# A nanobody interface on RimM

The target was RimM, a 16S rRNA processing protein from a Bacillota bacterium. The site spanned a helical surface rich in glutamate and hydrophobic residues, plus the neighbouring strands.

Target sequence: MVNELTLLIPIAMKSVVTANLRQELTDEIQEGISQMDLEIQQIEFQGRRALSALEREDLKSAMAFRGRIEEEKKKRTDMKSELLAKIEEINALPEGTEIQRGTVQAQVVVAPGTDLAALSRSELLIKDGIILEIRSETK

Starting nanobody: EVQLQASGGGLVQAGGSLRLSCAASRSSAYALRMGWYRQAPGKQRELVASIKLNQRTNYPDSVKGRFAISRDNAENTVYLQMNSLKPEDTAVYYCNTLDELRGEFWGQGTQVTVSS

Co-folded model of the target and the binder:
């Protein structure tokens, strides 16, 4: 008689802040900032063309449309500001700081007596792509 | 904290289409990566599609060409267009975000059932 089950559980994955990790994170955020700049340029280009046509026909509608253009641009400039602040946050982290990066699923065998909550609190610590430590709360 | 609400699931015949959506209930400009995952009973959760803030997408071979992920950056909302659905696509579909500093946030899931 088998008295065991294999479960898939999420295991926390943390990364050690290194110069390489900072660079990876900030490069990814900068790609997002560049996307916001591109969207702003697209809004300005297409907005100008549509506004030009509309101004000849209905001034009140043109003023409302200009307002919507500025709202759409503001959404993107606000997102850029938040992304820039995130870069500053990353650059302020001391090397050696551990940050949560996500989870991985692990196959674990459970049986009567298994402390499932303790298993779920296990962590992988990663430094520059290498598992540095596997933390377990088994006592 | 980011809260995610997924919708758009349901029952559809093989060959049909569905469109899922997932909106963050709180604004987070840190949703640099958003994605859809699925889990069928007795199977592992698997990635279905992911999309970055810069609109770059990623798909596993099992859905490539049939599914299309998109995102509205201004509304912090991700969509999954599922075409040419097969019975093996039956699963609970979950959206998630990955914050580079604060980790993953998951939606509650929406059931997709594809009948033959």
């Amino acid at each position: 008689m088998v008295n065991e089950l294999t479960l898939l559980i999420p295991i926390a994955m943390k990364s050690v802040v290194t110069a390489n990790l900072r660079q990876e994170l900030t490069d990814e955020i900068q790609e997002g900032i560049s996307q916001m700049d591109l969207e702003i340029q697209q809004i300005e280009f297409q907005g100008r063309r549509a506004l030009s046509a509309l101004e000849r026909e209905d001034l009140k509608s043109a003023m409302a449309f200009r307002g919507r253009i500025e709202e759409e641009k503001k959404k993107r400039t606000d997102m850029k500001s938040e992304l820039l602040a995130k870069i500053e946050e990353i650059n302020a982290l001391p090397e050696g700081t551990e940050i949560q990066r996500g989870t991985v699923q692990a196959q674990v065998v459970v049986a009567p007596g298994t402390d499932l909550a303790a298993l779920s609190r296990s962590e992988l610590l990663i430094k520059d792509g290498i598992i540095l430590e596997i933390r377990s709360e088994t006592k | 904290e980011v809260q995610l609400q997924a919708s758009g699931g349901g029952l559809v015949q093989a060959g049909g289409s569905l469109r899922l959506s997932c909106a963050a209930s709180r604004s987070s400009a840190y949703a640099l990566r958003m994605g859809w995952y699925r889990q069928a009973p007795g199977k592992q959760r698997e990635l279905v599609a992911s999309i970055k803030l810069n609109q770059r997408t990623n798909y596993p071979d099992s859905v490539k060409g049939r599914f299309a992920i998109s995102r509205d950056n201004a509304e912090n909302t991700v969509y999954l267009q599922m075409n040419s659905l097969k019975p093996e696509d039956t699963a609970v579909y979950y959206c998630n975000t990955l914050d580079e500093l604060r980790g993953e946030f998951w939606g509650q899931g929406t059931q997709v059932t594809v009948s033959s």

All structures and binding effects here came from computation, with nothing measured. Numbering runs sequentially along each chain, with no antibody scheme. Names such as E28 always mean target residues, while binder residues go by position. Each round mutated the best design so far, the incumbent.

## CDR1 and the helices

Round 1 changed A to P at position 29, Y to F at 30 and R to K at 33, all in CDR1, and L to N at 101 in CDR3. The alanine had grazed E82, the tyrosine had packed on it, the arginine had paired with E28, and the leucine had covered E89 and I90. I'd call this set a predicted loser for binding. Phenylalanine moved to M79 and L83 and asparagine hydrogen-bonded to E89, but proline and lysine held nothing. Position 100 also lost its backbone hydrogen bond to R101.

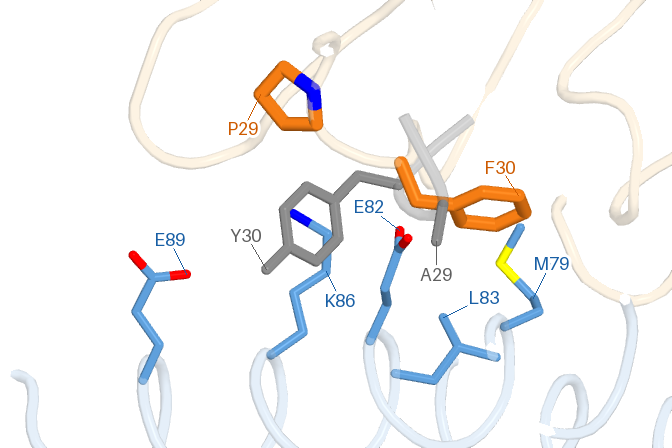
Y to F at 30 and A to P at 29 near E82 and L83, with old side chains gray, new ones orange and target residues blue. Throughout, dashed lines are the polar contacts of just the one model drawn; some don't hold up in repeat predictions, and the text doesn't count them.

Round 2 changed Y to F at 30 (on E82), L to D at 53 (in CDR2, on G32, M36 and L83), E to M at 100 (on L25, K86 and R101) and G to F at 103 (grazing Q100 to G102). Predicted affinity fell sharply against the incumbent. No reliable pose emerged, possibly because aspartate put charge into a hydrophobic patch.

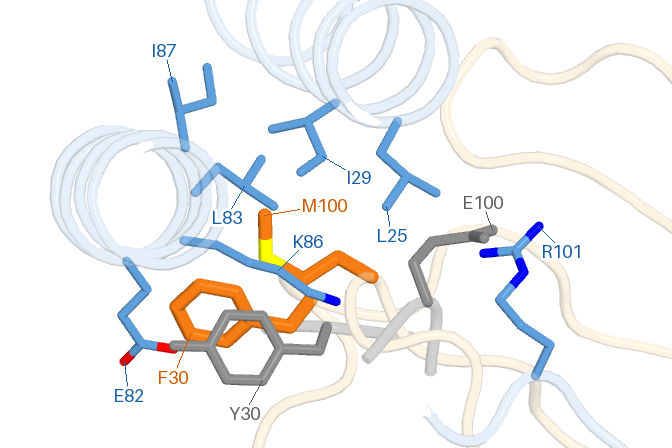
E to M at 100 and Y to F at 30 near L25 and K86, overlaid on the incumbent's pose.

Round 3 changed Y to F at 30 (on E82), R to Y at 33 (paired with E28) and L to G at 98 (brushing R101). Here the mutations lowered predicted binding. Phenylalanine again found M79 and L83, but the other two made no lasting contact, and the backbone bond to R101 broke.

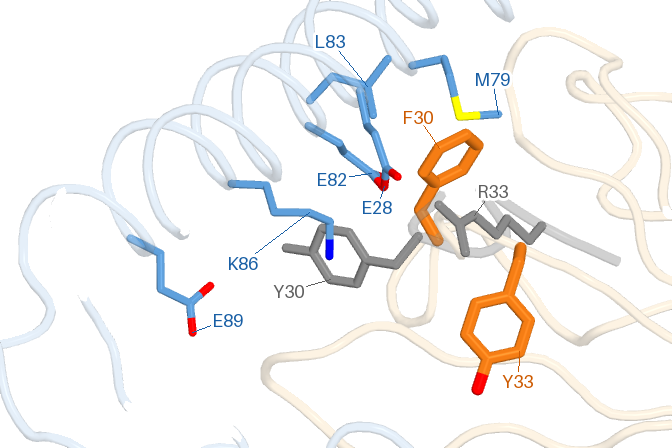
Y to F at 30 and R to Y at 33 near E28 and E82.

Round 4 changed Y to L at 30 (on E82), R to H at 33 (paired with E28) and G to V at 103 (grazing Q100 to G102). I'd count this as a predicted loss. Leucine packed on E82 and L83, histidine bonded to E28 and valine met R101. Losing the salt bridge to K86 and the backbone bond to R101 may have outweighed these gains.

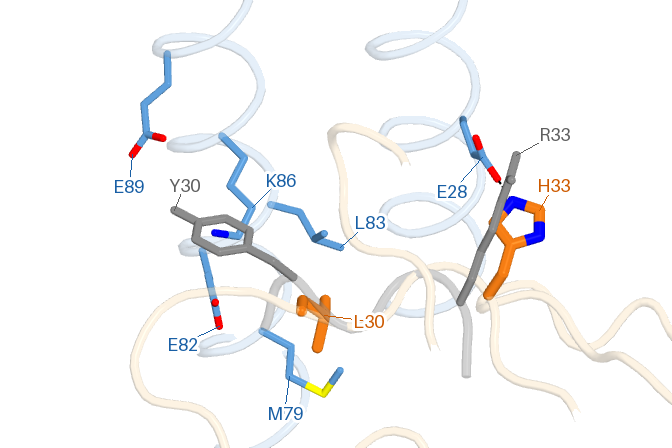
Y to L at 30 and R to H at 33 near E28 and L83.

## CDR3 and the charged contacts

Round 5 changed L to R at 98 (brushing R101), L to Y at 101 (on E89 and I90), R to F at 102 (paired with E89) and E to D at 104 (on G102). Computed affinity dropped steeply. The complex had no dependable model, leaving the cause unclear.

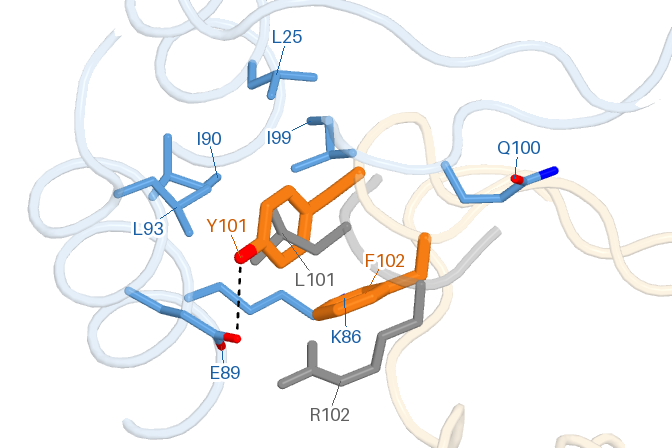
L to Y at 101 and R to F at 102 near E89 and I90.

Round 6 changed Y to S at 30 (on E82), L to E at 53 (on G32, M36 and L83) and E to R at 100 (on L25, K86 and R101). Here predicted binding weakened greatly. The pose was uncertain, as with the earlier acid at 53, though arginine near K86 was also a suspect.

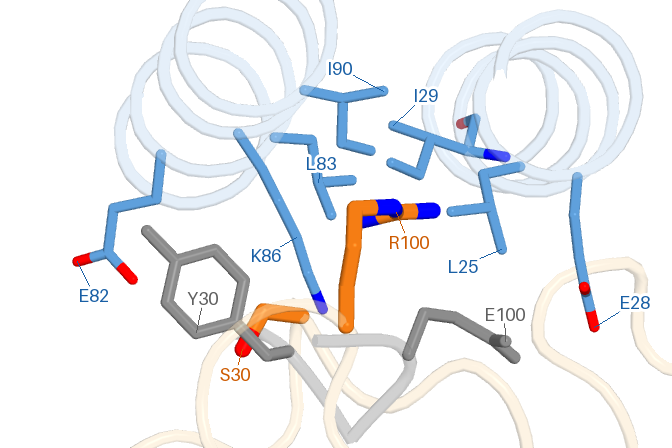
E to R at 100 and Y to S at 30 near E82 and K86, overlaid on the incumbent's pose.

Round 7 changed S to I at 28 (grazing E82), Y to W at 30 (on E82), N to D at 54 (bonded to E31) and L to V at 98 (brushing R101). I'd call it a heavy loser for predicted binding. Valine packed on R101, but isoleucine found no partner and tryptophan only skimmed K86. Aspartate sat close to E31, probably repelling it.

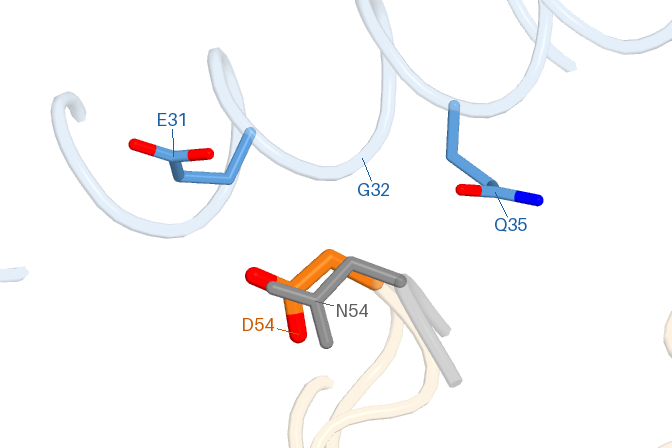
N to D at 54 beside E31, G32 and Q35.

Round 8 changed A to E at 29 (grazing E82), D to E at 99 (paired with K86), E to L at 100 (on L25, K86 and R101) and R to S at 102 (paired with E89). Modelled affinity declined sharply. Leucine nestled against L25, I29, K86 and I90, but the other three scarcely reached the target. Salt bridges to E28, K86 and E89 vanished together, a plausible cause.

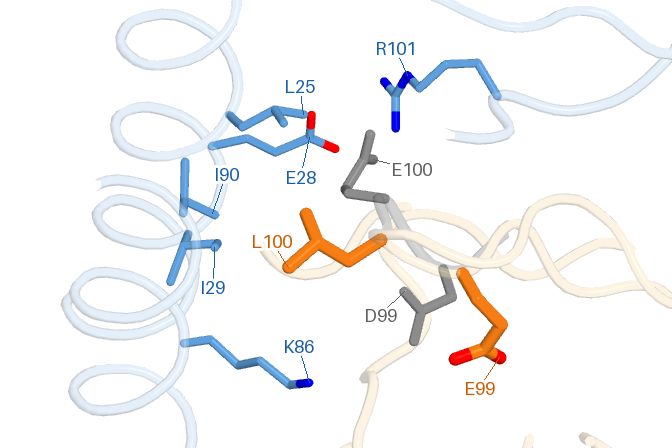
E to L at 100 and D to E at 99 near L25 and K86.

Round 9 changed N to H at 54 (bonded to E31), D to H at 99 (paired with K86), R to N at 102 (paired with E89) and E to N at 104 (on G102). Here expected binding fell a long way. Two salt-bridging side chains were gone, but without a trustworthy pose their role was conjecture.

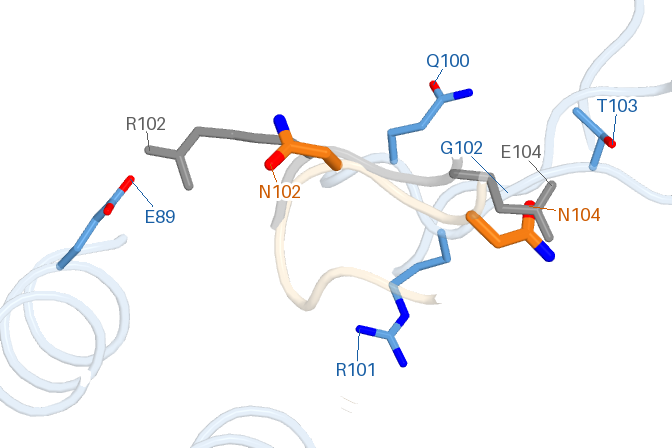
E to N at 104 and R to N at 102 near E89 and G102.

## Packing along the helices

Round 10 changed R to I at 33 (paired with E28), L to I at 53 (on G32, M36 and L83), L to I at 98 (brushing R101) and D to E at 99 (paired with K86). I'd mark this as a loser in predicted binding. Position 53 kept G32 and L83 but lost M36, and the others held nothing steadily. The two broken salt bridges probably contributed.

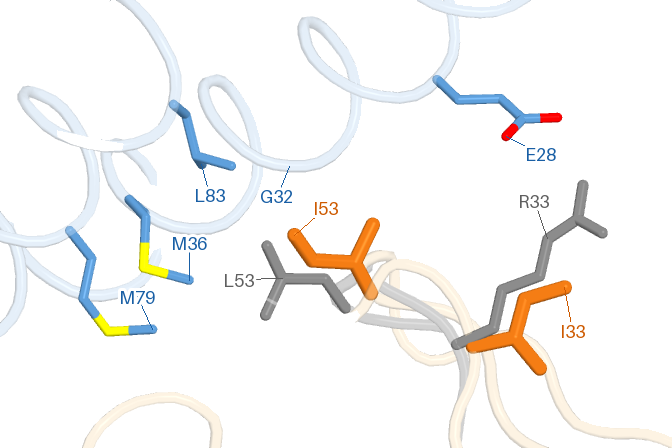
L to I at 53 and R to I at 33 near E28 and M36.

Round 11 changed A to V at 29 (grazing E82), L to W at 53 (on G32, M36 and L83), L to N at 101 (on E89 and I90) and G to Y at 103 (grazing Q100 to G102). Predicted affinity plunged. No convincing pose formed, perhaps because the aromatics crowded their sites.

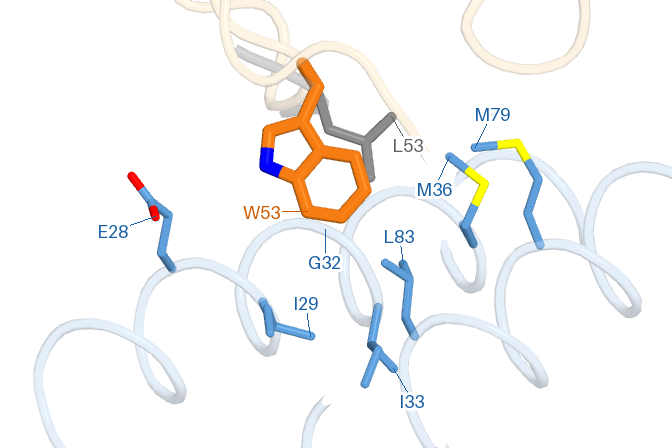
L to W at 53 near G32, M36 and L83.

Round 12 changed Y to D at 30 (on E82), L to P at 98 (brushing R101) and G to P at 103 (grazing Q100 to G102). Here computed binding suffered badly. The placement was unresolved, though an acid facing E82 and prolines constraining CDR3 were plausible liabilities.

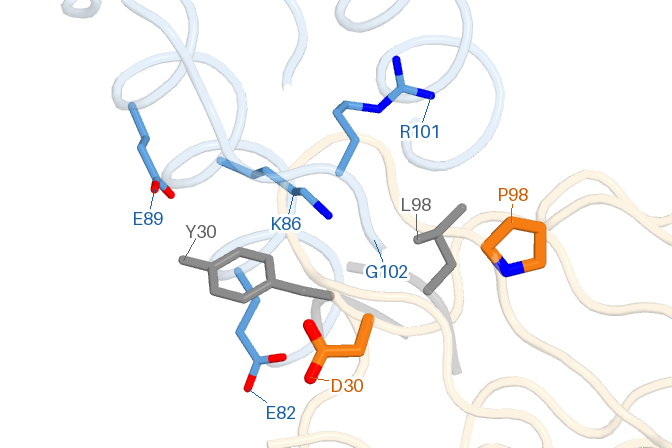
Y to D at 30 and L to P at 98 near E82 and R101.

Round 13 changed L to M at 32 (on I29), R to Y at 33 (paired with E28) and R to V at 102 (paired with E89). I'd call this a predicted setback. Methionine packed on E28 and I29, and tyrosine bonded to E28. Valine made no contact, and losing both salt bridges plus the backbone bond to R101 probably cost more.

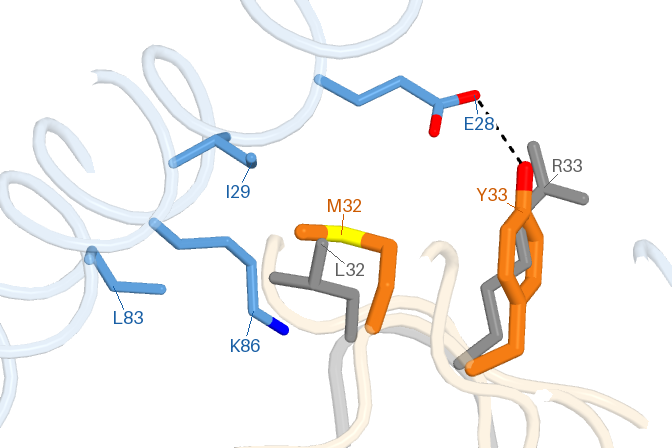
L to M at 32 and R to Y at 33 near E28 and I29.

## Where helices meet strand

Round 14 changed N to S at 54 (bonded to E31), E to Q at 100 (on L25, K86 and R101) and E to D at 104 (on G102). Predicted affinity rose, making this the incumbent. Serine rested on E31 and aspartate bonded to T103. Glutamine packed on L25 and I29, bonded to E28 and the L25 backbone, and kept the R101 bond. An amide can donate hydrogen bonds, which likely suited this acidic spot, though no mutation was tested alone.

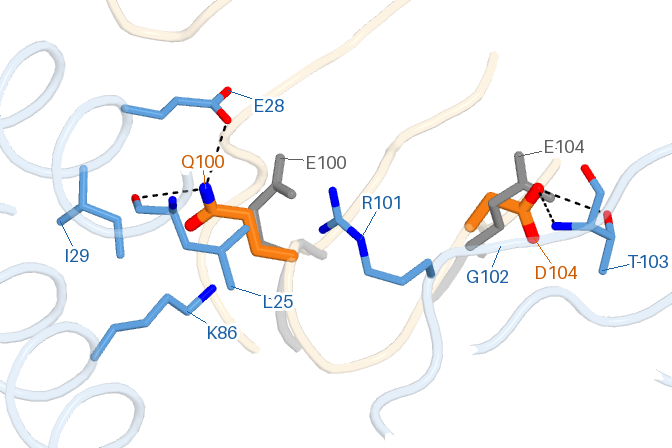
E to Q at 100 and E to D at 104 near E28 and T103.

Round 15 changed R to T at 33 (paired with E28), D to A at 99 (paired with K86) and R to K at 102 (by then only skimming Q100). Here predicted binding held about steady, and the incumbent stayed. Threonine bonded to E28, alanine and lysine grazed Q100, and position 101 gained L93, while the backbone bond to R101 broke. Neither that bond nor the two salt bridges seemed indispensable in this background.

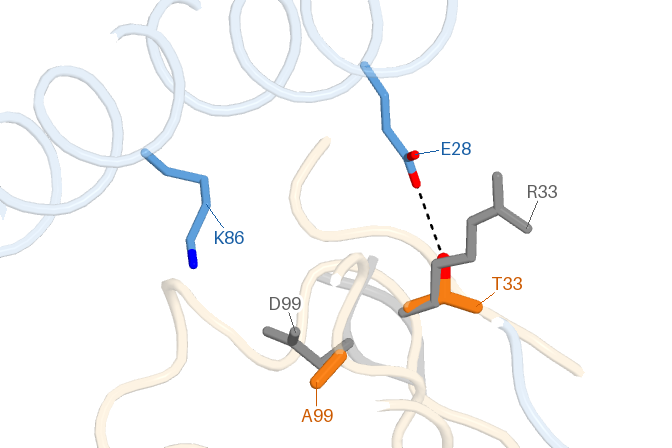
R to T at 33 and D to A at 99 near E28 and K86.

Round 16 changed L to D at 32 (by then on L83), S to Y at 54 (on E31) and R to I at 56 (paired with E31). I'd call this a large predicted loss. Tyrosine packed on E28 and E31, but aspartate and isoleucine made no stable contact. Position 52 replaced 33 in pairing with E28. Lost hydrophobic packing and the broken E31 bridge were likely costs.

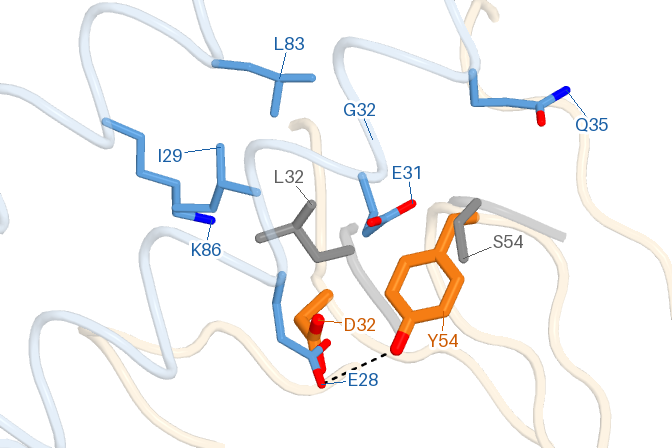
S to Y at 54 and L to D at 32 near E31 and L83.

Round 17 changed S to G at 28 (no steady contact), Y to M at 30 (skimming M79, E82 and K86), L to N at 98 (brushing R101 and G102) and L to T at 101 (on E89, I90 and I99). Modelled affinity increased, and this became the incumbent. Glycine stayed free, methionine packed on E82 and L83, and asparagine bonded to the R101 backbone. Threonine bonded to K86 and packed on I99, and positions 101 and 102 gained backbone bonds to Q100. This pairing with the strand may have helped, although position 104 lost some contacts.

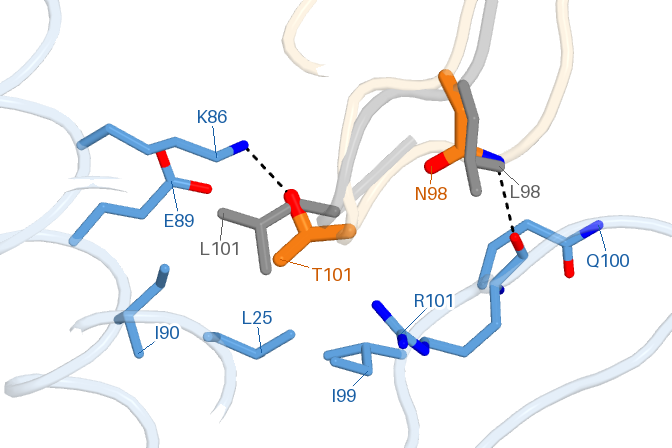
L to T at 101 and L to N at 98 near K86, Q100 and R101.

## The whole interface

The best design carried the mutations of rounds 14 and 17, and was predicted to bind far better than the start, with a confidently modelled interface.

Final nanobody: EVQLQASGGGLVQAGGSLRLSCAASRSGAMALRMGWYRQAPGKQRELVASIKLSQRTNYPDSVKGRFAISRDNAENTVYLQMNSLKPEDTAVYYCNTNDQTRGDFWGQGTQVTVSS

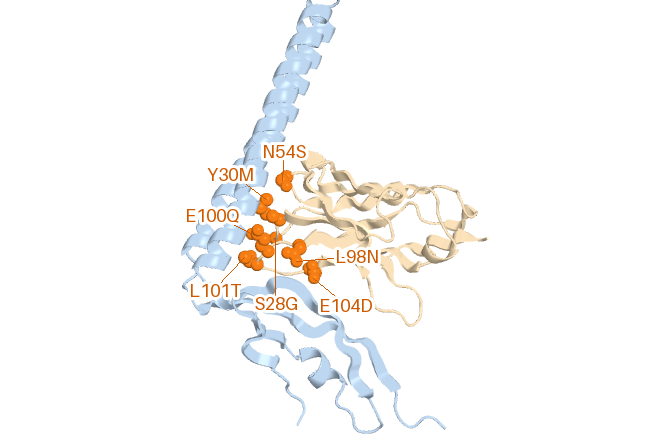
The final complex, with the target pale blue, the binder pale orange and the changed side chains as orange spheres.

Because mutations always came in groups, preferences at single positions remained inferences. On the helices, the predictions favored leucine at 32 and 53 and methionine at 30, covering I29, G32 and L83. They favored serine at 54 and arginine at 56 against E31, and an arginine or threonine at 33 for E28. The unmutated framework positions 73 to 75 held M36, E39 and K75.

In CDR3, they favored hydrogen bonding along Q100 to T103, with asparagine at 98, glutamine at 100, threonine at 101, glycine at 103 and aspartate at 104. Aspartate at 99 paired with K86 but appeared replaceable. The predictions argued against acids at 30, 32, 53 and 54, tryptophan at 30 or 53, and bulk or proline at 103.